User: A glycine, with no side chain at all, sits in the middle of the helix that this nanobody is modelled against. The target is SepF, a cell division protein from Actinomycetes.

Target sequence: MVKTLHPQNYADVYHVGDYFRQGNSVLMDLSALPNAEARQLVDFAAGMVVARDGSMERVASKVFLLTHPKEDA

Starting nanobody: QVQLVESGGGSVQAGGSLRLSCAASGRTSSILFMAWFRQAPGKERENVAVIVLDGGATYYAESVKGRFTISRDNAKNTVYLQMNSLKPEDTAVYYCAASERSDDYVYSKNSFDYWGQGTQVTVSS

Predicted starting complex, target first:
Amino acid sequence: MVKTLHPQNYADVYHVGDYFRQGNSVLMDLSALPNAEARQLVDFAAGMVVARDGSMERVASKVFLLTHPKEDA
Amino acid sequence: QVQLVESGGGSVQAGGSLRLSCAASGRTSSILFMAWFRQAPGKERENVAVIVLDGGATYYAESVKGRFTISRDNAKNTVYLQMNSLKPEDTAVYYCAASERSDDYVYSKNSFDYWGQGTQVTVSS
Repeated sequence: MVKTLHPQNYADVYHVGDYFRQGNSVLMDLSALPNAEARQLVDFAAGMVVARDGSMERVASKVFLLTHPKEDA
Repeated sequence: QVQLVESGGGSVQAGGSLRLSCAASGRTSSILFMAWFRQAPGKERENVAVIVLDGGATYYAESVKGRFTISRDNAKNTVYLQMNSLKPEDTAVYYCAASERSDDYVYSKNSFDYWGQGTQVTVSS
């Protein structure tokens, strides 16, 4: 399932982590954040996806898609 | 260019501890995260731990949670893997790896551009 999230601050990254660990794909829209804070969330998400054999890609200016390995879908 | 040098491997009895070090040199300012991988004989290489250098977020493989700790030395470009309560199943060659921040924001296990030579860890029963 794809969960769309709009983090309002860095602490919201833990919700991104929770949904991803539950097996969801996450569409992470960082448009509400200043660029420096958005970069921090991207760094967090990057570490998380590589650690769980997943992937991350940018789908729009400040919108990122986090996915799990496709073999289970 | 970044060079990674592992050290601290060796032989230890089950229940023992080892601390691996990975020193990074070269153009280290662009490194986003570093990780430890391991490869046991006859098995695929697997991620053990990841640390995001800015902010310090850490991630662990389920098989090592509670026993291994990844950390870094902010004054040196060095990342550590503290391995406690070692089991024979932890026997493997351990590799340090690093990934640069990507301008296109594509990240996966294939994003690790730099790898160390590997250090052998052997845990006897």

What surrounds that glycine?

Reply: The target's Gly47 lies among the nonpolar Phe44, Ala46, Met48, Val50 and Ala51, with the acidic Asp43 and Asp53 at either end and a strand carrying Met56 alongside. Every structure and outcome here is computed, and none comes from an assay. Residues are numbered sequentially along each chain, without an antibody numbering scheme. Each design is compared with the baseline, the best one so far.

User: The binder's Tyr59, in CDR2, lies against the target's Phe44, Gly47, Met48 and Ala51 and hydrogen-bonds to the Phe44 backbone. Does Tyr59Arg lose or gain affinity?

Reply: It is predicted to lose affinity, and no reliable pose emerges. A flexible, charged side chain probably covers this nonpolar patch less well than a ring.

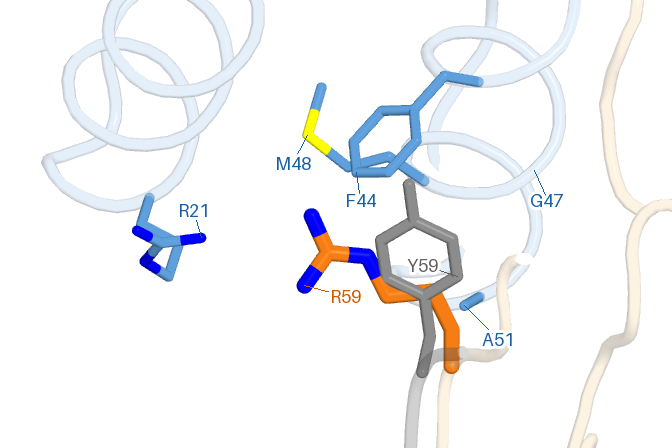
Tyr59Arg near Phe44, Gly47, Met48 and Ala51, with the old side chain gray, the new one orange and target residues blue. The close-ups each come from a single predicted structure, whose polar contacts are dashed; the discussion ignores those that don't recur across predictions.

User: In CDR3, Ser108 rests against the target's Ser55. Explain what Ser108Gln does to binding.

Reply: It impairs predicted binding and leaves the binder's placement uncertain. The longer glutamine may not fit beside the target's strand.

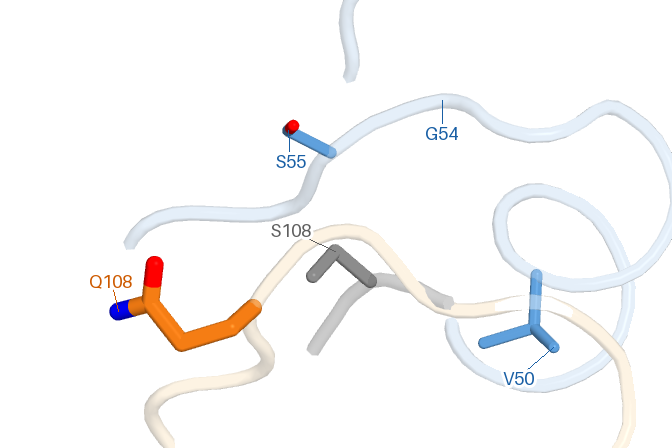
Ser108Gln near the target's Val50, Gly54 and Ser55.

User: Its neighbour Tyr107 contacts the target's Ala46 and Met56, and shares a backbone-to-backbone hydrogen bond with Met56. Is Tyr107Asp likely to gain or lose affinity?

Reply: It is expected to lose affinity, with no dependable pose. Aspartate removes the ring and brings a charge to nonpolar partners, which is probably costly.

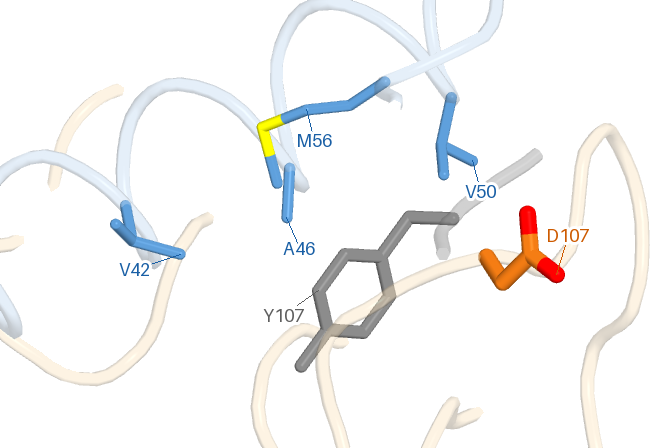
Tyr107Asp near the target's Val42, Ala46, Val50 and Met56.

User: Val52, in CDR2, sits against the target's Asp43. Does Val52Tyr sacrifice binding strength?

Reply: Yes, predicted strength falls, and the complex has no trustworthy arrangement. Tyrosine may be too bulky this close to the helix.

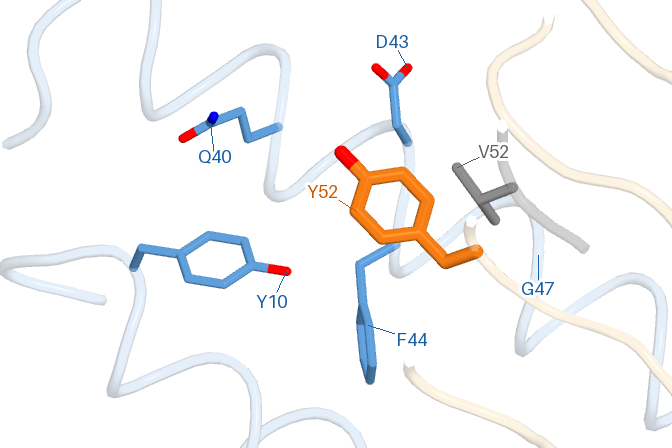
Val52Tyr near the target's Gln40, Asp43, Phe44 and Gly47.

User: Back to Ser108 and its contact with the target's Ser55. Is Ser108Tyr harmful or helpful?

Reply: Harmful, by the prediction, and again the pose is unresolved. As with glutamine, a lack of room is a plausible cause.

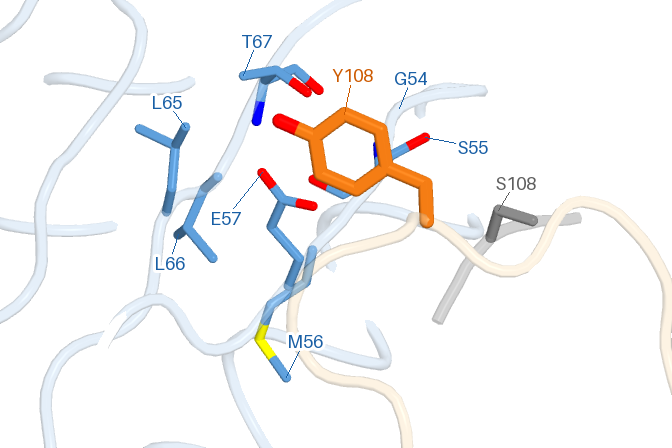
Ser108Tyr laid onto the earlier design's pose, near the target's Gly54, Ser55, Met56 and Glu57.

User: Ala57, in CDR2, only grazes the target's Phe44. Does Ala57Ile lose or gain affinity?

Reply: Neither, as modelled. Isoleucine makes fuller contact with Phe44, but that seems to add little, so the starting nanobody remains the baseline.

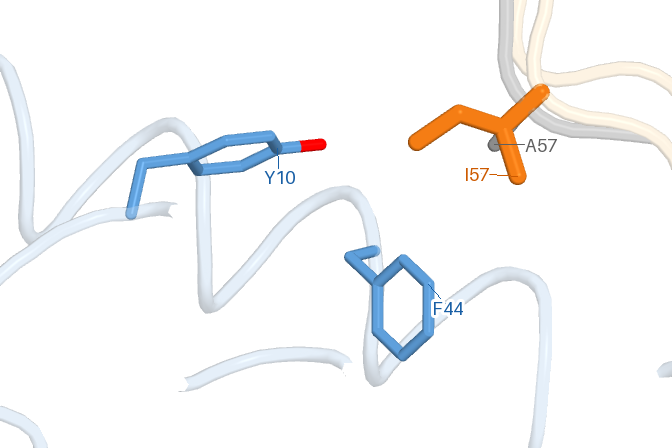
Ala57Ile near the target's Tyr10 and Phe44.

User: Take Tyr59 again, with its hydrogen bond and its cover over the target's Phe44, Gly47, Met48 and Ala51. What does Tyr59Trp do to binding?

Reply: It enhances predicted binding and becomes the baseline. Tryptophan keeps all four partners but gives up the hydrogen bond, while the binder's framework residue Tyr60 gains a backbone hydrogen bond to the target's Arg52. Glycine and alanine leave a helix face low and open, which probably suits a broad, flat ring.

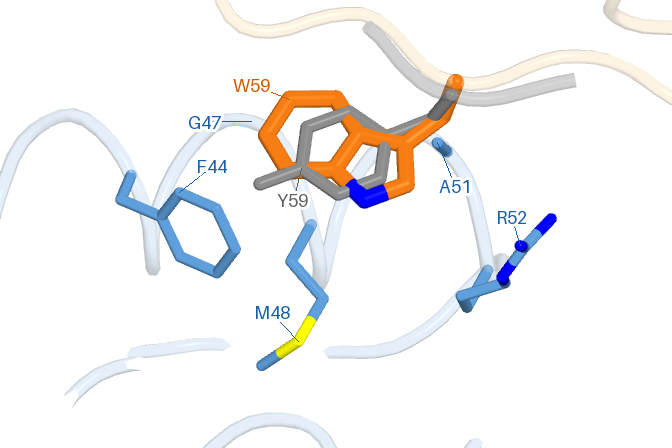
Tyr59Trp near the target's Phe44, Gly47, Met48, Ala51 and Arg52.

User: Phe33, in CDR1, meets the target's Ala46, Gly47 and Val50. Assess whether Phe33Tyr is likely to gain or lose affinity.

Reply: It is expected to lose affinity. Tyrosine keeps Ala46 and Val50 but no longer contacts Gly47. Its hydroxyl adds length and polarity, which may be awkward on this nonpolar surface.

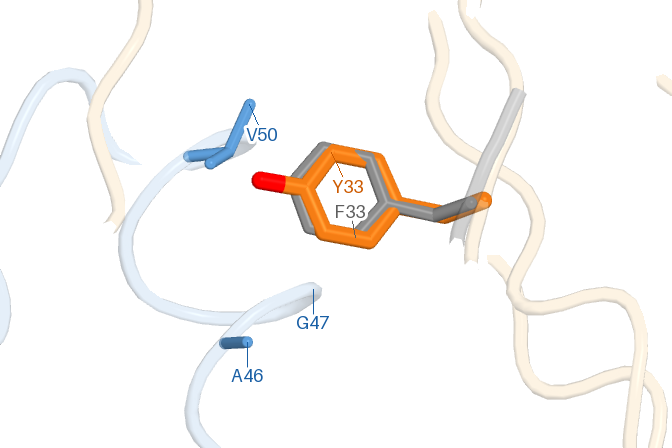
Phe33Tyr near the target's Ala46, Gly47 and Val50.

User: In the current baseline, Ser108 just brushes the target's Val50, Gly54 and Ser55. Does Ser108Ala sacrifice strength?

Reply: Yes, computed strength drops. The binder takes a different pose, and alanine has no consistent contact with the target. Since smaller and larger replacements both fare worse, size cannot be the whole story. Serine may help shape the loop, though its contacts don't establish that.

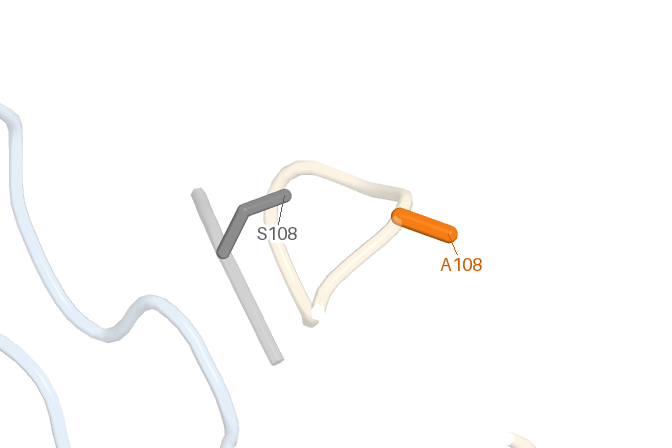
Ser108Ala, with the old binder laid onto the new pose and no target residue near enough to draw.

User: Tyr107 still has its contacts with the target's Ala46 and Met56, including the backbone bond. Is Tyr107Phe harmful or helpful?

Reply: Harmful, the prediction suggests. Phenylalanine retains both partners and the backbone bond, so the contacts don't explain the loss. Together with the aspartate result, it hints that both the ring and its hydroxyl matter.

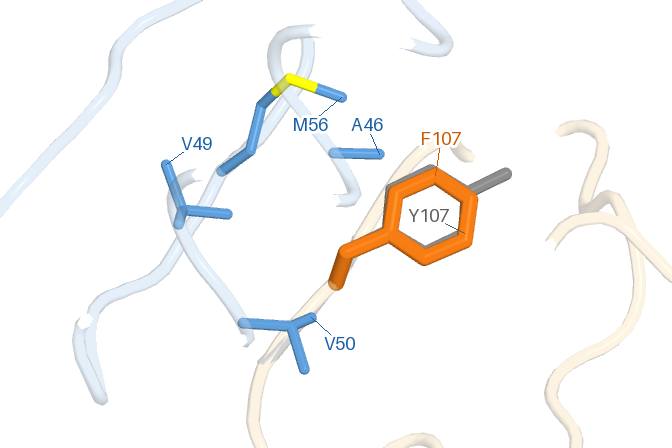
Tyr107Phe near the target's Ala46, Val49, Val50 and Met56.

User: Phe112, in CDR3, leans on the target's Val50. Does Phe112Leu lose or gain affinity?

Reply: It gains predicted affinity and joins Trp59 in the baseline. Leucine makes only light contact with that valine, so extra packing is not the explanation. A smaller side chain might let its neighbours settle more comfortably.

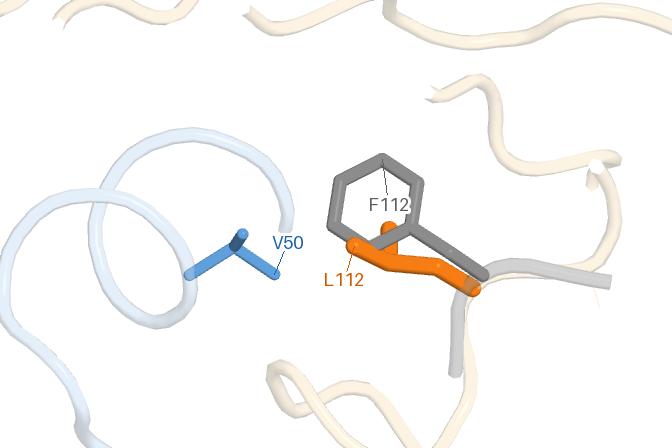
Phe112Leu beside the target's Val50.

User: Lys109, also in CDR3, lies against the target's Asp53 and forms a salt bridge with it. Explain what Lys109Arg does.

Reply: It leaves predicted binding about the same, so the baseline keeps lysine. Arginine preserves the Asp53 interactions, contacts the target's Val50, and hydrogen-bonds to the backbone of Val50 and Ala51. Those additions bring no clear benefit in this design.

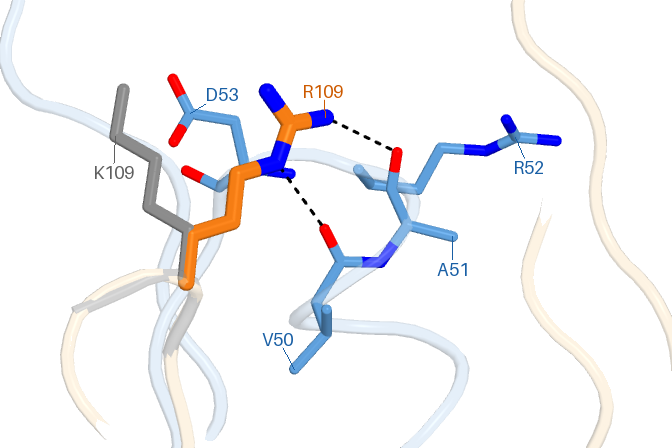
Lys109Arg near the target's Val50, Ala51, Arg52 and Asp53.

User: Ala57 now sits properly against the target's Phe44. Is Ala57Trp likely to gain or lose affinity?

Reply: It is expected to lose a great deal, and no credible pose remains. Isoleucine is tolerated here in the starting nanobody, but tryptophan probably exceeds the available space, perhaps especially with Trp59 nearby.

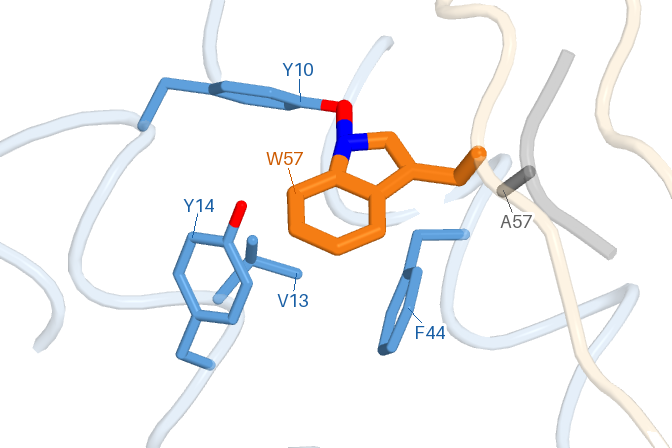
Ala57Trp near the target's Tyr10, Val13, Tyr14 and Phe44.

User: Return to Phe33, over the target's Ala46, Gly47 and Val50. Does Phe33Leu sacrifice binding strength?

Reply: No, predicted strength improves, and the change enters the baseline. Leucine holds Ala46 and Val50 and lets go of Gly47. Tyrosine does the same, so losing Gly47 cannot by itself explain either outcome. A compact, wholly nonpolar side chain probably fits better.

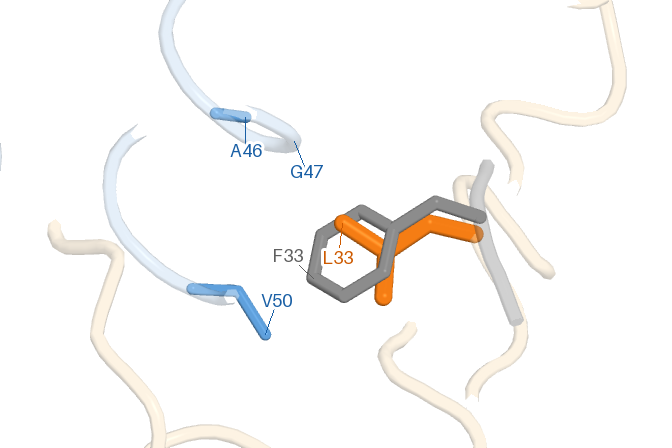
Phe33Leu near the target's Ala46, Gly47 and Val50.

User: Asp104, in CDR3, has only a glancing contact with the target's Arg58. Is Asp104Asn harmful or helpful?

Reply: Neither, going by the prediction, and the baseline stands. Asparagine is just as loosely in touch with Arg58, while elsewhere the binder's Val50 comes against the target's Val50. The negative charge at this position seems to contribute little.

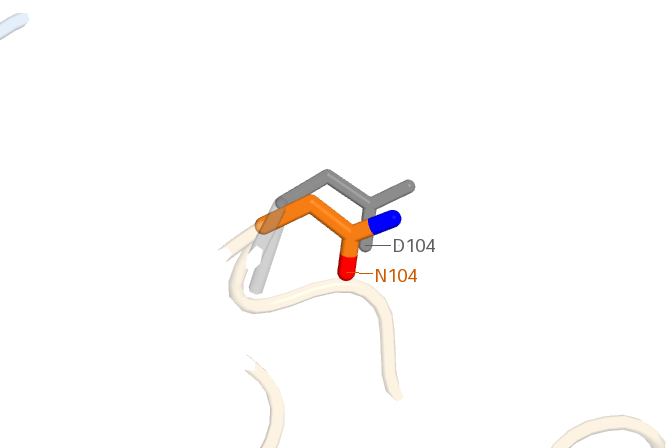
Asp104Asn, with no target residue close enough to be shown.

User: With Leu33 in place, Lys109 still contacts the target's Asp53 and forms the salt bridge. Does Lys109Arg lose or gain affinity on this baseline?

Reply: Here it gains predicted affinity and is carried forward. Arginine again keeps the salt bridge, contacts the target's Val50, and bonds to the backbone of Val50 and Ala51. Its guanidinium group has several hydrogen-bond donors, which may suit the carbonyls exposed near a helix end. The contacts match the earlier arginine design, so they don't reveal why the benefit appears only now, and Leu33 is the sole difference in sequence.

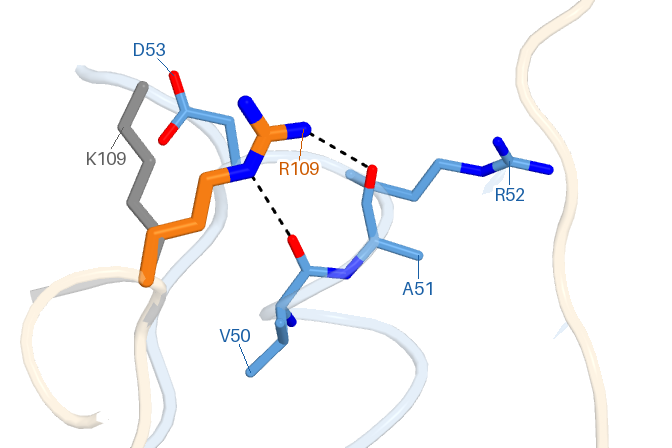
Lys109Arg near the target's Val50, Ala51, Arg52 and Asp53.

User: Tyr105, in CDR3, nestles against the target's Val42, Arg58 and Phe64. What does Tyr105Arg do to binding?

Reply: It impairs modelled binding, so tyrosine stays. Arginine leaves all three partners and merely skims the target's Met56 and Glu57. Elsewhere the binder's Leu32 meets Ala46, its Arg101 meets Arg39, and its Asp103 makes a backbone hydrogen bond to Arg58. These evidently don't make up for the lost aromatic packing, and a positive charge may be unwelcome beside Arg58.

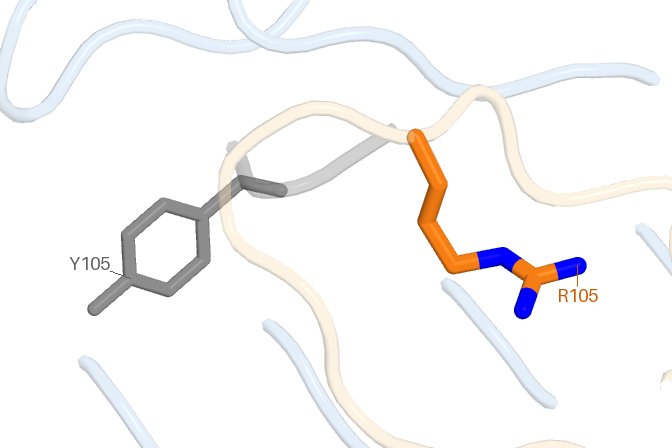
Tyr105Arg, with the old binder laid onto the new pose and no target residue within drawing range.

User: Leu33 contacts the target's Ala46 and Val50. Is Leu33Pro likely to gain or lose affinity?

Reply: It is expected to lose heavily, and leucine is kept. Proline touches Gly47 and Val50 but gives up Ala46. It is shorter, restricts the backbone and lacks an amide hydrogen, so it may distort the end of CDR1.

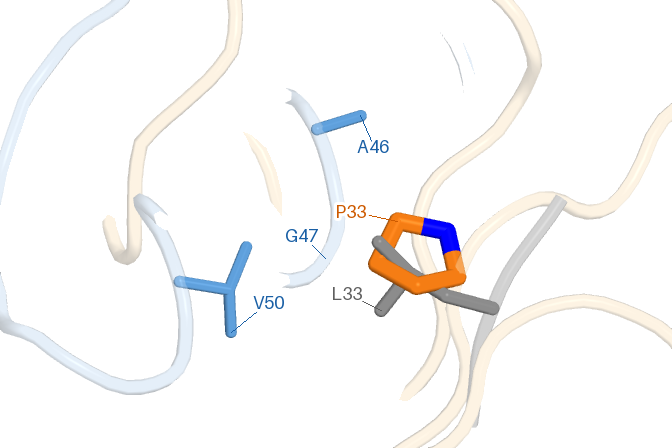
Leu33Pro near the target's Ala46, Gly47 and Val50.

User: Which design is best overall, and what does this target want from a binder?

Reply: The best combines Phe33Leu, Tyr59Trp, Lys109Arg and Phe112Leu. It is predicted to bind far better than the start, and its modelled interface is a confident one.

Final nanobody: QVQLVESGGGSVQAGGSLRLSCAASGRTSSILLMAWFRQAPGKERENVAVIVLDGGATWYAESVKGRFTISRDNAKNTVYLQMNSLKPEDTAVYYCAASERSDDYVYSRNSLDYWGQGTQVTVSS

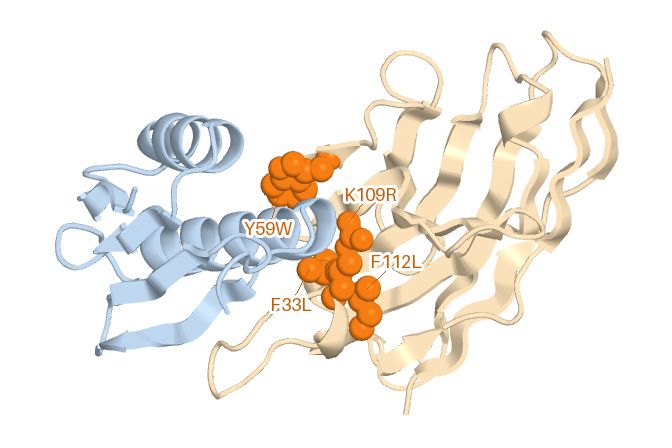
The whole final complex, with the target pale blue, the binder pale orange and the changed side chains as orange spheres.

The predictions favor nonpolar cover for the target's helix: a broad tryptophan at binder position 59 over Phe44, Gly47, Met48 and Ala51, and compact leucines at 33 and 112 around the target's Val50. They also favor tyrosine at 105, against Val42, Arg58 and Phe64, and at 107, whose backbone pairs with Met56.

Positive side chains meet the acids at either end. The binder's Arg109 pairs with Asp53 and the nearby backbone, though its predicted edge over lysine appears only alongside Leu33. Its Arg101 pairs with Asp43, a contact that no design tests directly.

The predictions disfavor charged replacements for the rings at 59, 105 and 107, large aromatics at 52 and 57, and tyrosine or proline at 33. They also argue for leaving Ser108 and the hydroxyl of Tyr107 in place, even though neither has an obvious role in the contacts.